# Mutating a nanobody against a phosphonate transporter

An aspartate borders a largely hydrophobic patch on the target, a phosphonate transporter from Pseudomonadota. The binder is a nanobody, numbered sequentially along its chain. All structures and binding effects are computational predictions, not experimental measurements.

Target: MSDVERDALPFGIVGFPADTTVQVYNATEARLSGLDRASVMGVPFFEAVAQCMNNFMVAQRFEEEPEIDDIVPYVLTLRMRPTKVRLRLLASPETARRYVLIER

Starting binder: QVQLQESGGGLVQPGGSLRLSCAASGDISSSIFRGWYRQSPGKQRELVATIFIGGNTSHVYSVKGRFTISRENAKNAWYLQMNSLKPEDTGVYYCHALDDDGYLSWGQGTQVTVSS

Modelled complex:
């Protein structure tokens, strides 16, 4: 299986530590969001990349809950384009990195 | 840099069962998700089943009720129990995991053939 085929998961993957700076951003999310991986890596996710998630429904949960595995129906407005998605929010005390999986 | 190895594939008659195993070369217990993926001839590849760090699972609709993903963290392993197999389930099955470093790891694949 080629590297391109291995990166073509059906959902976007965004991973970040407690300070929210993006450390993981898969090819699926880059393609579907229209945001280059290079422009997103190392950038504060909720403050600078996805302000539509910078609220009590998504971003604040990662600050307040040490353990999350929850699906949140959501409307993304990245690049001013409303898109219905399902967000899977993942956090565990066993790992420092948190994830948002984005299924469109 | 965890390496993954599948086993348990083979030839089976329709209605039969197989159990696929994936063994990881190191501790995978803190991976955010791991699962199984298949590639059928002439079709797009398909994410079959996933188990997430909290224990919740997801299965593609076509295998719901027939396939069950499970894990044994003490053995760095996860499994796909495949029951009531159909010719449509034929394909190469790959295990995969998102490790602590944020890299997707994939196995080499194991062939499953469902044919009378």

The binder's CDR1 and CDR2 loops rest on the target's strands, and CDR3 reaches neighboring loops. Each trial is compared with the parent, the best design so far.

## Trial 1: I32Y/N56K

This variant is predicted to bind about as well as the parent, which stays. In a different pose, CDR1's Tyr32 trades target Leu90 for Thr95 and a hydrogen bond to the Arg97 backbone. CDR2's Lys56 exchanges a hydrogen bond with target Asp69 for a salt bridge with Glu67.

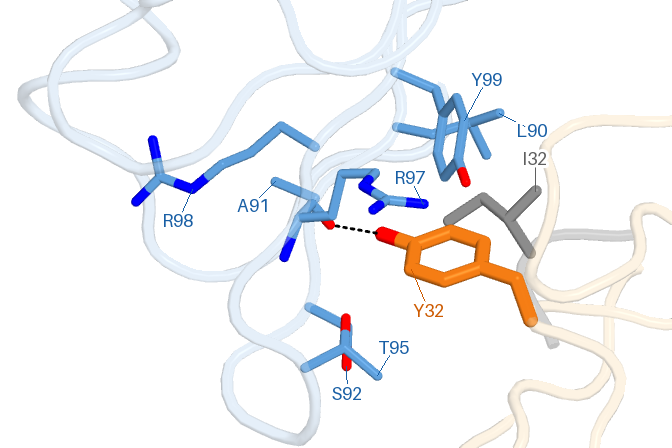
I32Y (old side chain gray, new orange) near target Leu90, Thr95, Arg97 and Tyr99 (blue). Throughout, dashed lines are the polar contacts of just the one model drawn; the discussion ignores those that don't recur across predictions.

## Trial 2: S31H/I53L

The pair underperforms the parent in prediction. CDR1 position 31 makes no steady contact either way. CDR2's Leu53 adds target Thr95 to Ser92, while binder Leu98 moves from target Tyr99 to Ile13. These contacts do not explain the decline.

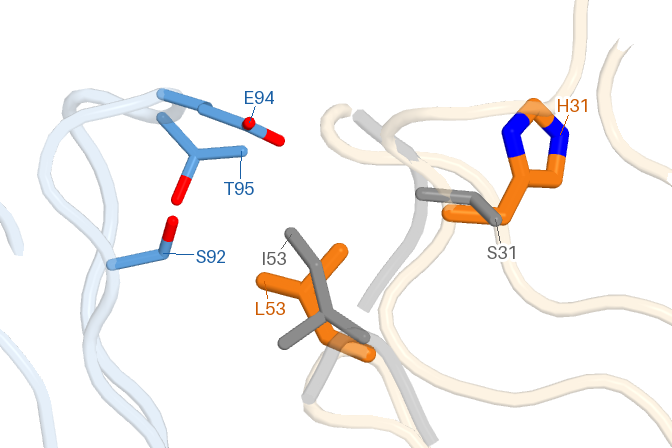
S31H/I53L with target Ser92, Glu94 and Thr95.

## Trial 3: F52W/L98D/D101E

This mutant looks like a large step backward, with no reliable modelled pose. In the parent, CDR2's Phe52 lies against target Arg88, Leu90 and Leu101. In CDR3, Leu98 touches target Tyr99, and Asp101's backbone bonds to Arg97. Extra bulk at 52 or charge at 98 may disrupt packing.

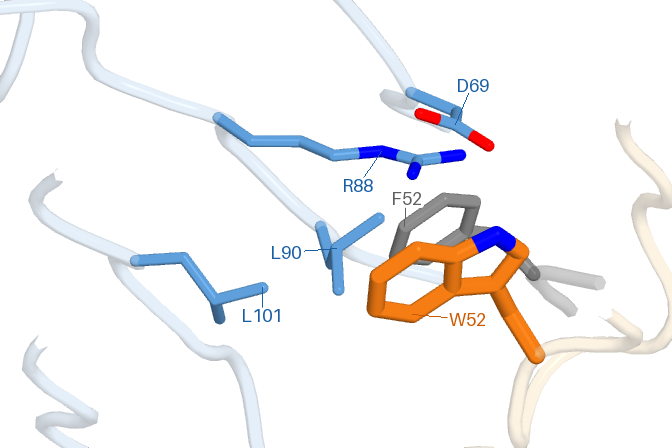
F52W with target Asp69, Arg88, Leu90 and Leu101.

## Trial 4: F52G/I53L/G54S

These CDR2 mutations are expected to weaken binding. Glycine loses all of Phe52's packing, and the pose shifts, bringing Leu53 and Ser54 to target Glu94. Binder Phe33 leaves target Phe11, Ile13 and Leu101 for Leu90, suggesting that the ring at 52 helps seat the binder.

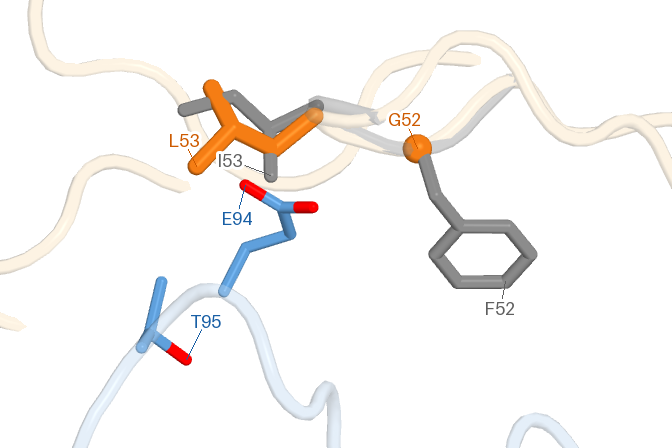
F52G/I53L near target Glu94 and Thr95, with the old binder overlaid on the new pose.

## Trial 5: F33Y/L98F/L104F

Predicted binding falls below the parent's. In a shifted pose, CDR1's Tyr33 keeps target Leu9 and Phe11 but loses Ile13 and Leu101, perhaps because its hydroxyl suits that nonpolar surface poorly. In CDR3, Phe98 trades target Tyr99 for Ile13 and Val24, while Phe104 stays on Leu9.

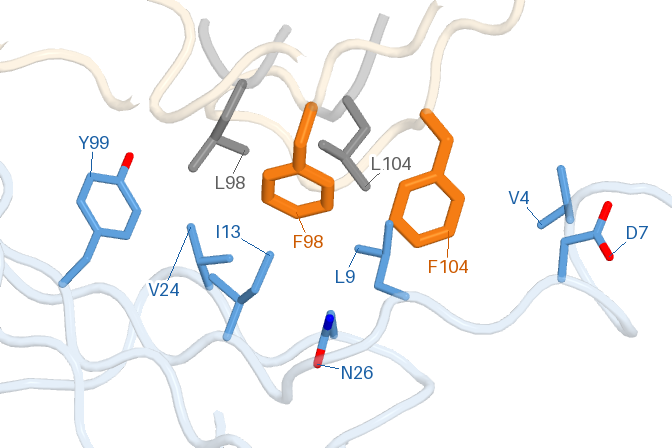
L98F/L104F with target Leu9, Ile13, Val24 and Tyr99.

## Trial 6: F52Y/N56S

The double mutant looks like an improvement in the model and becomes the parent. Tyr52 preserves the ring's packing and adds a hydrogen bond to target Arg88. Where Asn56 bonded only to target Asp69, Ser56 also reaches Arg88, and the backbones of binder residues 54 to 56 all bond to Asp69. The smaller serine may let the loop settle around that carboxylate.

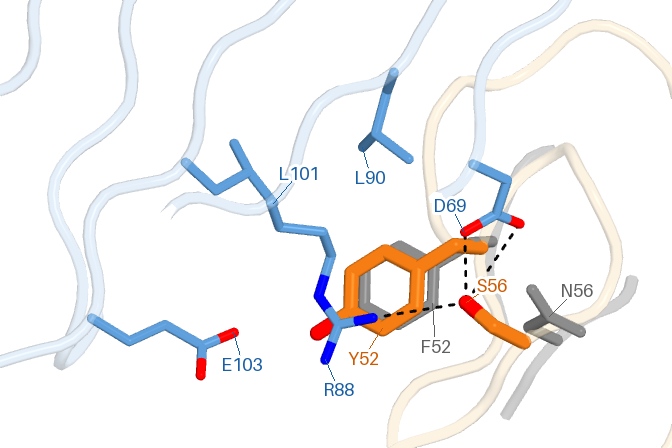
F52Y/N56S with target Asp69, Arg88, Leu90 and Leu101.

## Trial 7: G54R/L104F

This variant is predicted to bind less well. Arg54 forms a salt bridge with target Glu67, but backbone bonds from binder residues 54 to 56 to Asp69 disappear, plausibly the greater loss. Phe104 leaves target Arg6 and spreads across Asp3, Val4, Leu9 and Ile13.

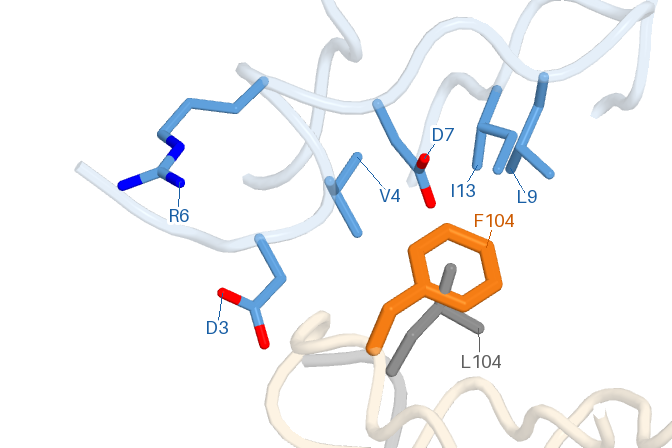
L104F with target Asp3, Val4, Arg6, Leu9 and Ile13.

## Trial 8: S56P/S58Y/G102E

The set falls far below the parent in prediction, and its pose is uncertain. Proline lacks the hydroxyl and amide hydrogen that Ser56 can offer target Asp69. CDR2's Ser58 only grazes target Arg88 in the parent, while CDR3's Gly102 bonds through its backbone to Arg6; larger residues may crowd either spot.

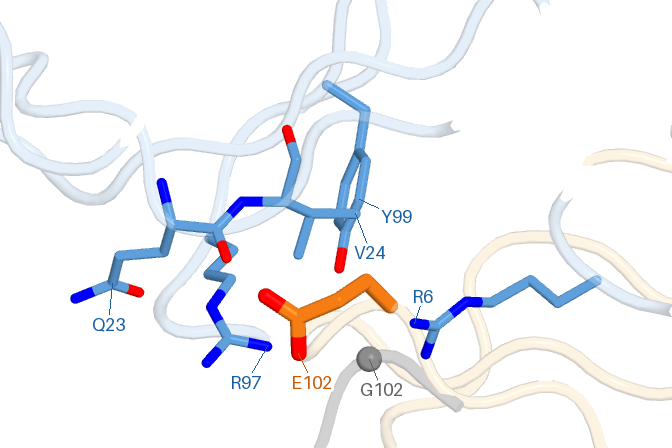
G102E near target Arg6, Arg97 and Tyr99, overlaid on the earlier design's pose.

## Trial 9: F33Y/Y103F/L104F

The modelled result is a large setback. Of Phe33's four target partners, Tyr33 keeps only Phe11, again suggesting an unwelcome hydroxyl. CDR3's Phe103 loses a marginal contact with target Arg6, and Phe104 swaps Arg6 for Ile13. Binder Gly54 also loses its bond to target Asp69.

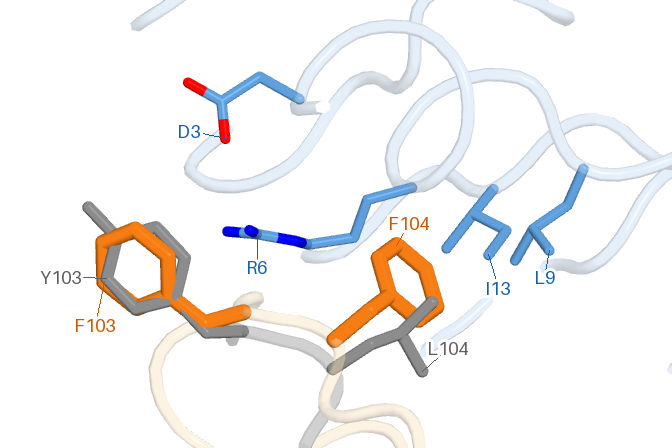
Y103F/L104F with target Arg6, Leu9 and Ile13.

## Trial 10: R34Q/I53L/Y103D

This variant is expected to bind better and becomes the parent. Leu53 extends from target Ser92 to Leu90, Ala91 and Thr95, and binder Asp100 gains a backbone bond to target Tyr99. Neither CDR1's Gln34 nor Asp103 makes steady contact. Broader packing may help, but Leu53 also appears in two earlier, weaker variants and cannot take sole credit.

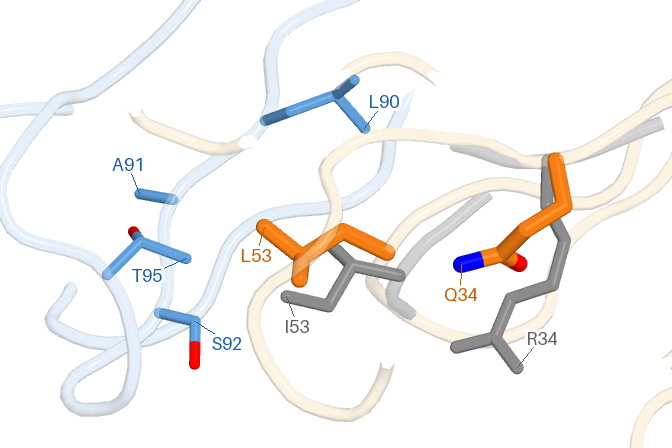
R34Q/I53L with target Leu90, Ala91, Ser92 and Thr95.

## Trial 11: S58E/L104I

The pair underperforms the parent in the computed comparison. Glu58 turns a glancing contact into salt bridges with target Arg86 and Arg88, and Ile104 stays on Leu9. However, binder Leu53 loses target Leu90 and Ala91, which may offset the charge pairing.

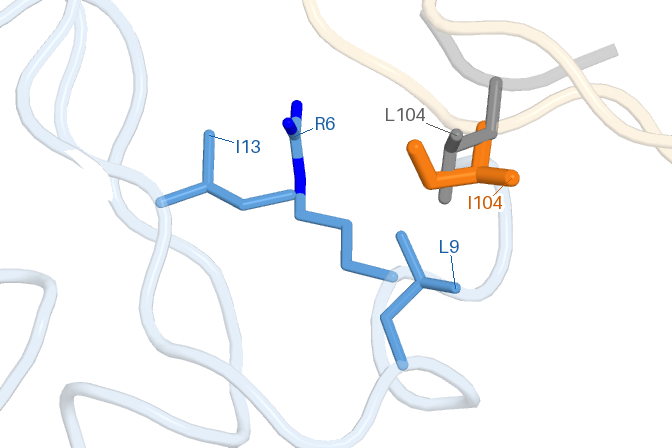
L104I with target Arg6, Leu9 and Ile13.

## Trial 12: I32L/D100V/L104M

This mutant looks far worse in the model and finds no dependable pose. The parent's Asp100, in CDR3, hydrogen-bonds to target Ala96, Arg97 and Tyr99, and valine cannot supply side-chain bonds. Reshaping Ile32, on target Thr95 and Tyr99, or Leu104, on Leu9, may also contribute.

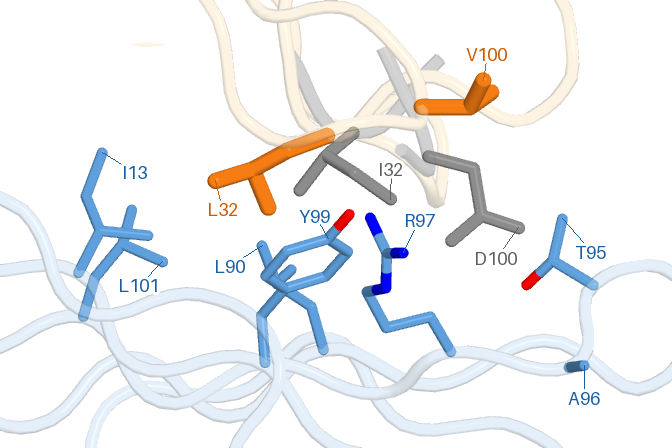
I32L/D100V with target Thr95, Ala96, Arg97 and Tyr99.

## Trial 13: G55D/S56A/L104F

Predicted binding is much weaker, and the pose is unresolved. Asp55 puts a negative charge where glycine's backbone meets target Asp69, inviting repulsion. Ala56 removes the hydroxyl serving target Asp69 and Arg88, and Phe104 adds bulk at Leu9.

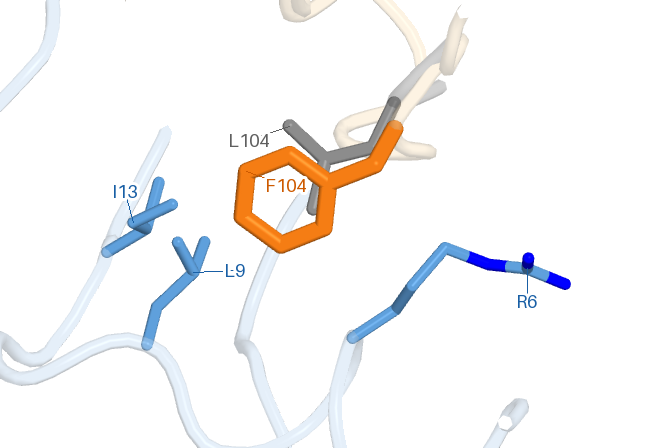
L104F near target Arg6, Leu9 and Ile13, overlaid on the earlier design's pose.

## Trial 14: I32V/Y52W/S56P

The set stands far below the parent in prediction. In a different pose, Val32 keeps target Tyr99 but loses Thr95, and Trp52 leaves Arg88 and Leu101 for Ala91 and Ser92. Pro56 abandons target Asp69 and Arg88 for Glu94, consistent with losing a polar anchor.

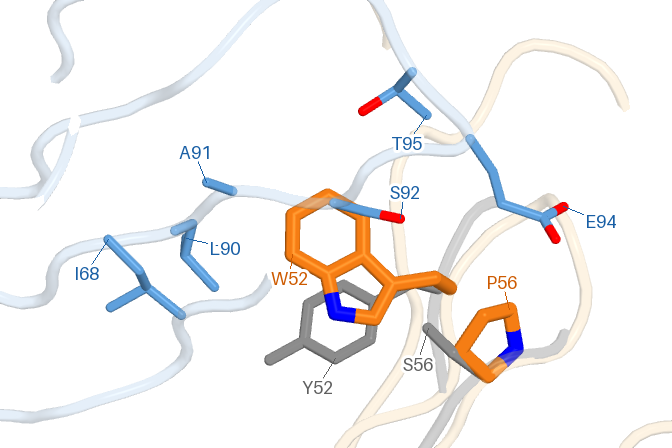
Y52W/S56P near target Leu90, Ala91, Ser92 and Glu94, with the old binder overlaid on the new pose.

## Trial 15: S31F/S58E/L104I

This mutant looks like a gain in predicted binding and becomes the parent. Glu58 again pairs with target Arg86 and Arg88, and Ile104 touches Leu9, but binder Leu53 now keeps its packing. Only S31F separates this variant from trial 11, so it makes the difference here. Phe31 has no steady target contact, so its effect is presumably indirect.

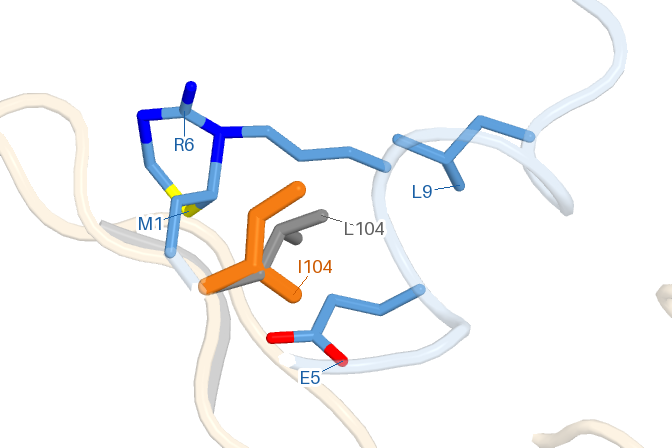
L104I with target Met1, Glu5, Arg6 and Leu9.

## Trial 16: G54R/E58W/D100T

This variant is expected to bind far less well. Arg54 trades a backbone bond to target Asp69 for a salt bridge with Glu67. Trp58 forfeits both arginine salt bridges, and Thr100 merely brushes target Arg97, losing Asp100's hydrogen bonds. Several polar anchors vanish together, probably explaining the drop.

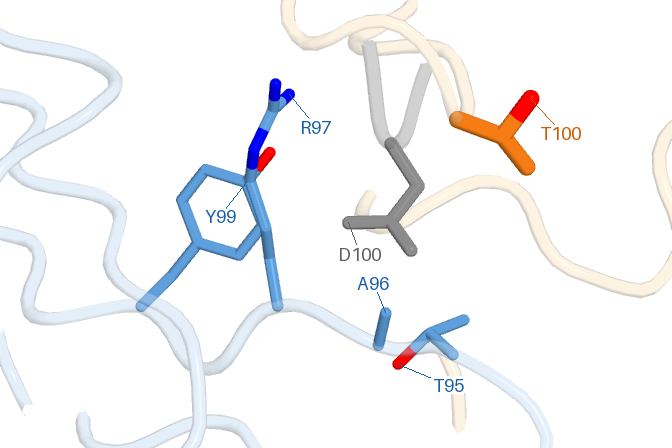
D100T with target Thr95, Ala96, Arg97 and Tyr99.

## The resulting design

The best design, from trial 15, carries S31F/R34Q/F52Y/I53L/N56S/S58E/Y103D/L104I. It has a confidently modelled interface and is predicted to bind far better than the start.

Final binder: QVQLQESGGGLVQPGGSLRLSCAASGDISSFIFQGWYRQSPGKQRELVATIYLGGSTEHVYSVKGRFTISRENAKNAWYLQMNSLKPEDTGVYYCHALDDDGDISWGQGTQVTVSS

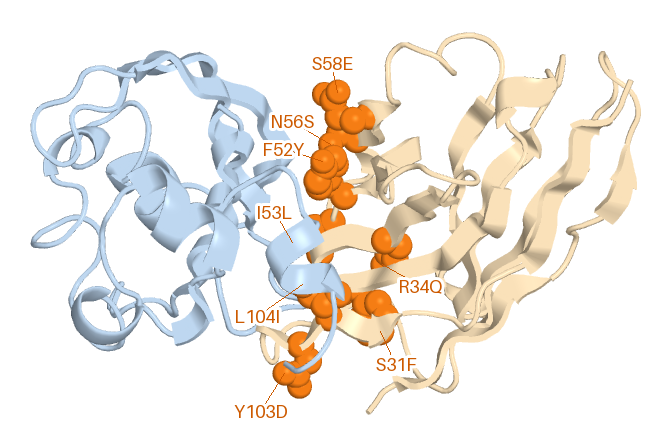
The final complex, with the target pale blue, the binder pale orange and mutated side chains as orange spheres.

## What the predictions favor

The predictions favor nonpolar packing bordered by polar anchors, though most mutations are tested only in combination. Binder Phe33 covers target Phe11, Ile13 and Leu101, and Tyr52 covers Arg88, Leu90 and Leu101. Aliphatic side chains suit binder positions 32, 53, 98 and 104, which meet target Tyr99, Leu90, Ile13 and Leu9, respectively.

Target Asp69 favors the compact binder segment Gly54, Gly55 and Ser56. The target's Arg86 and Arg88 pair with Glu58, an arrangement favored when Phe31 is present, and its loop around Arg97 favors Asp100.

Substitutions to avoid, judging by the variants containing them, are tyrosine at binder position 33, glycine or tryptophan at 52, arginine at 54, proline at 56, phenylalanine at 104 and loss of the carboxylate at 100. A new salt bridge alone does not ensure better predicted binding.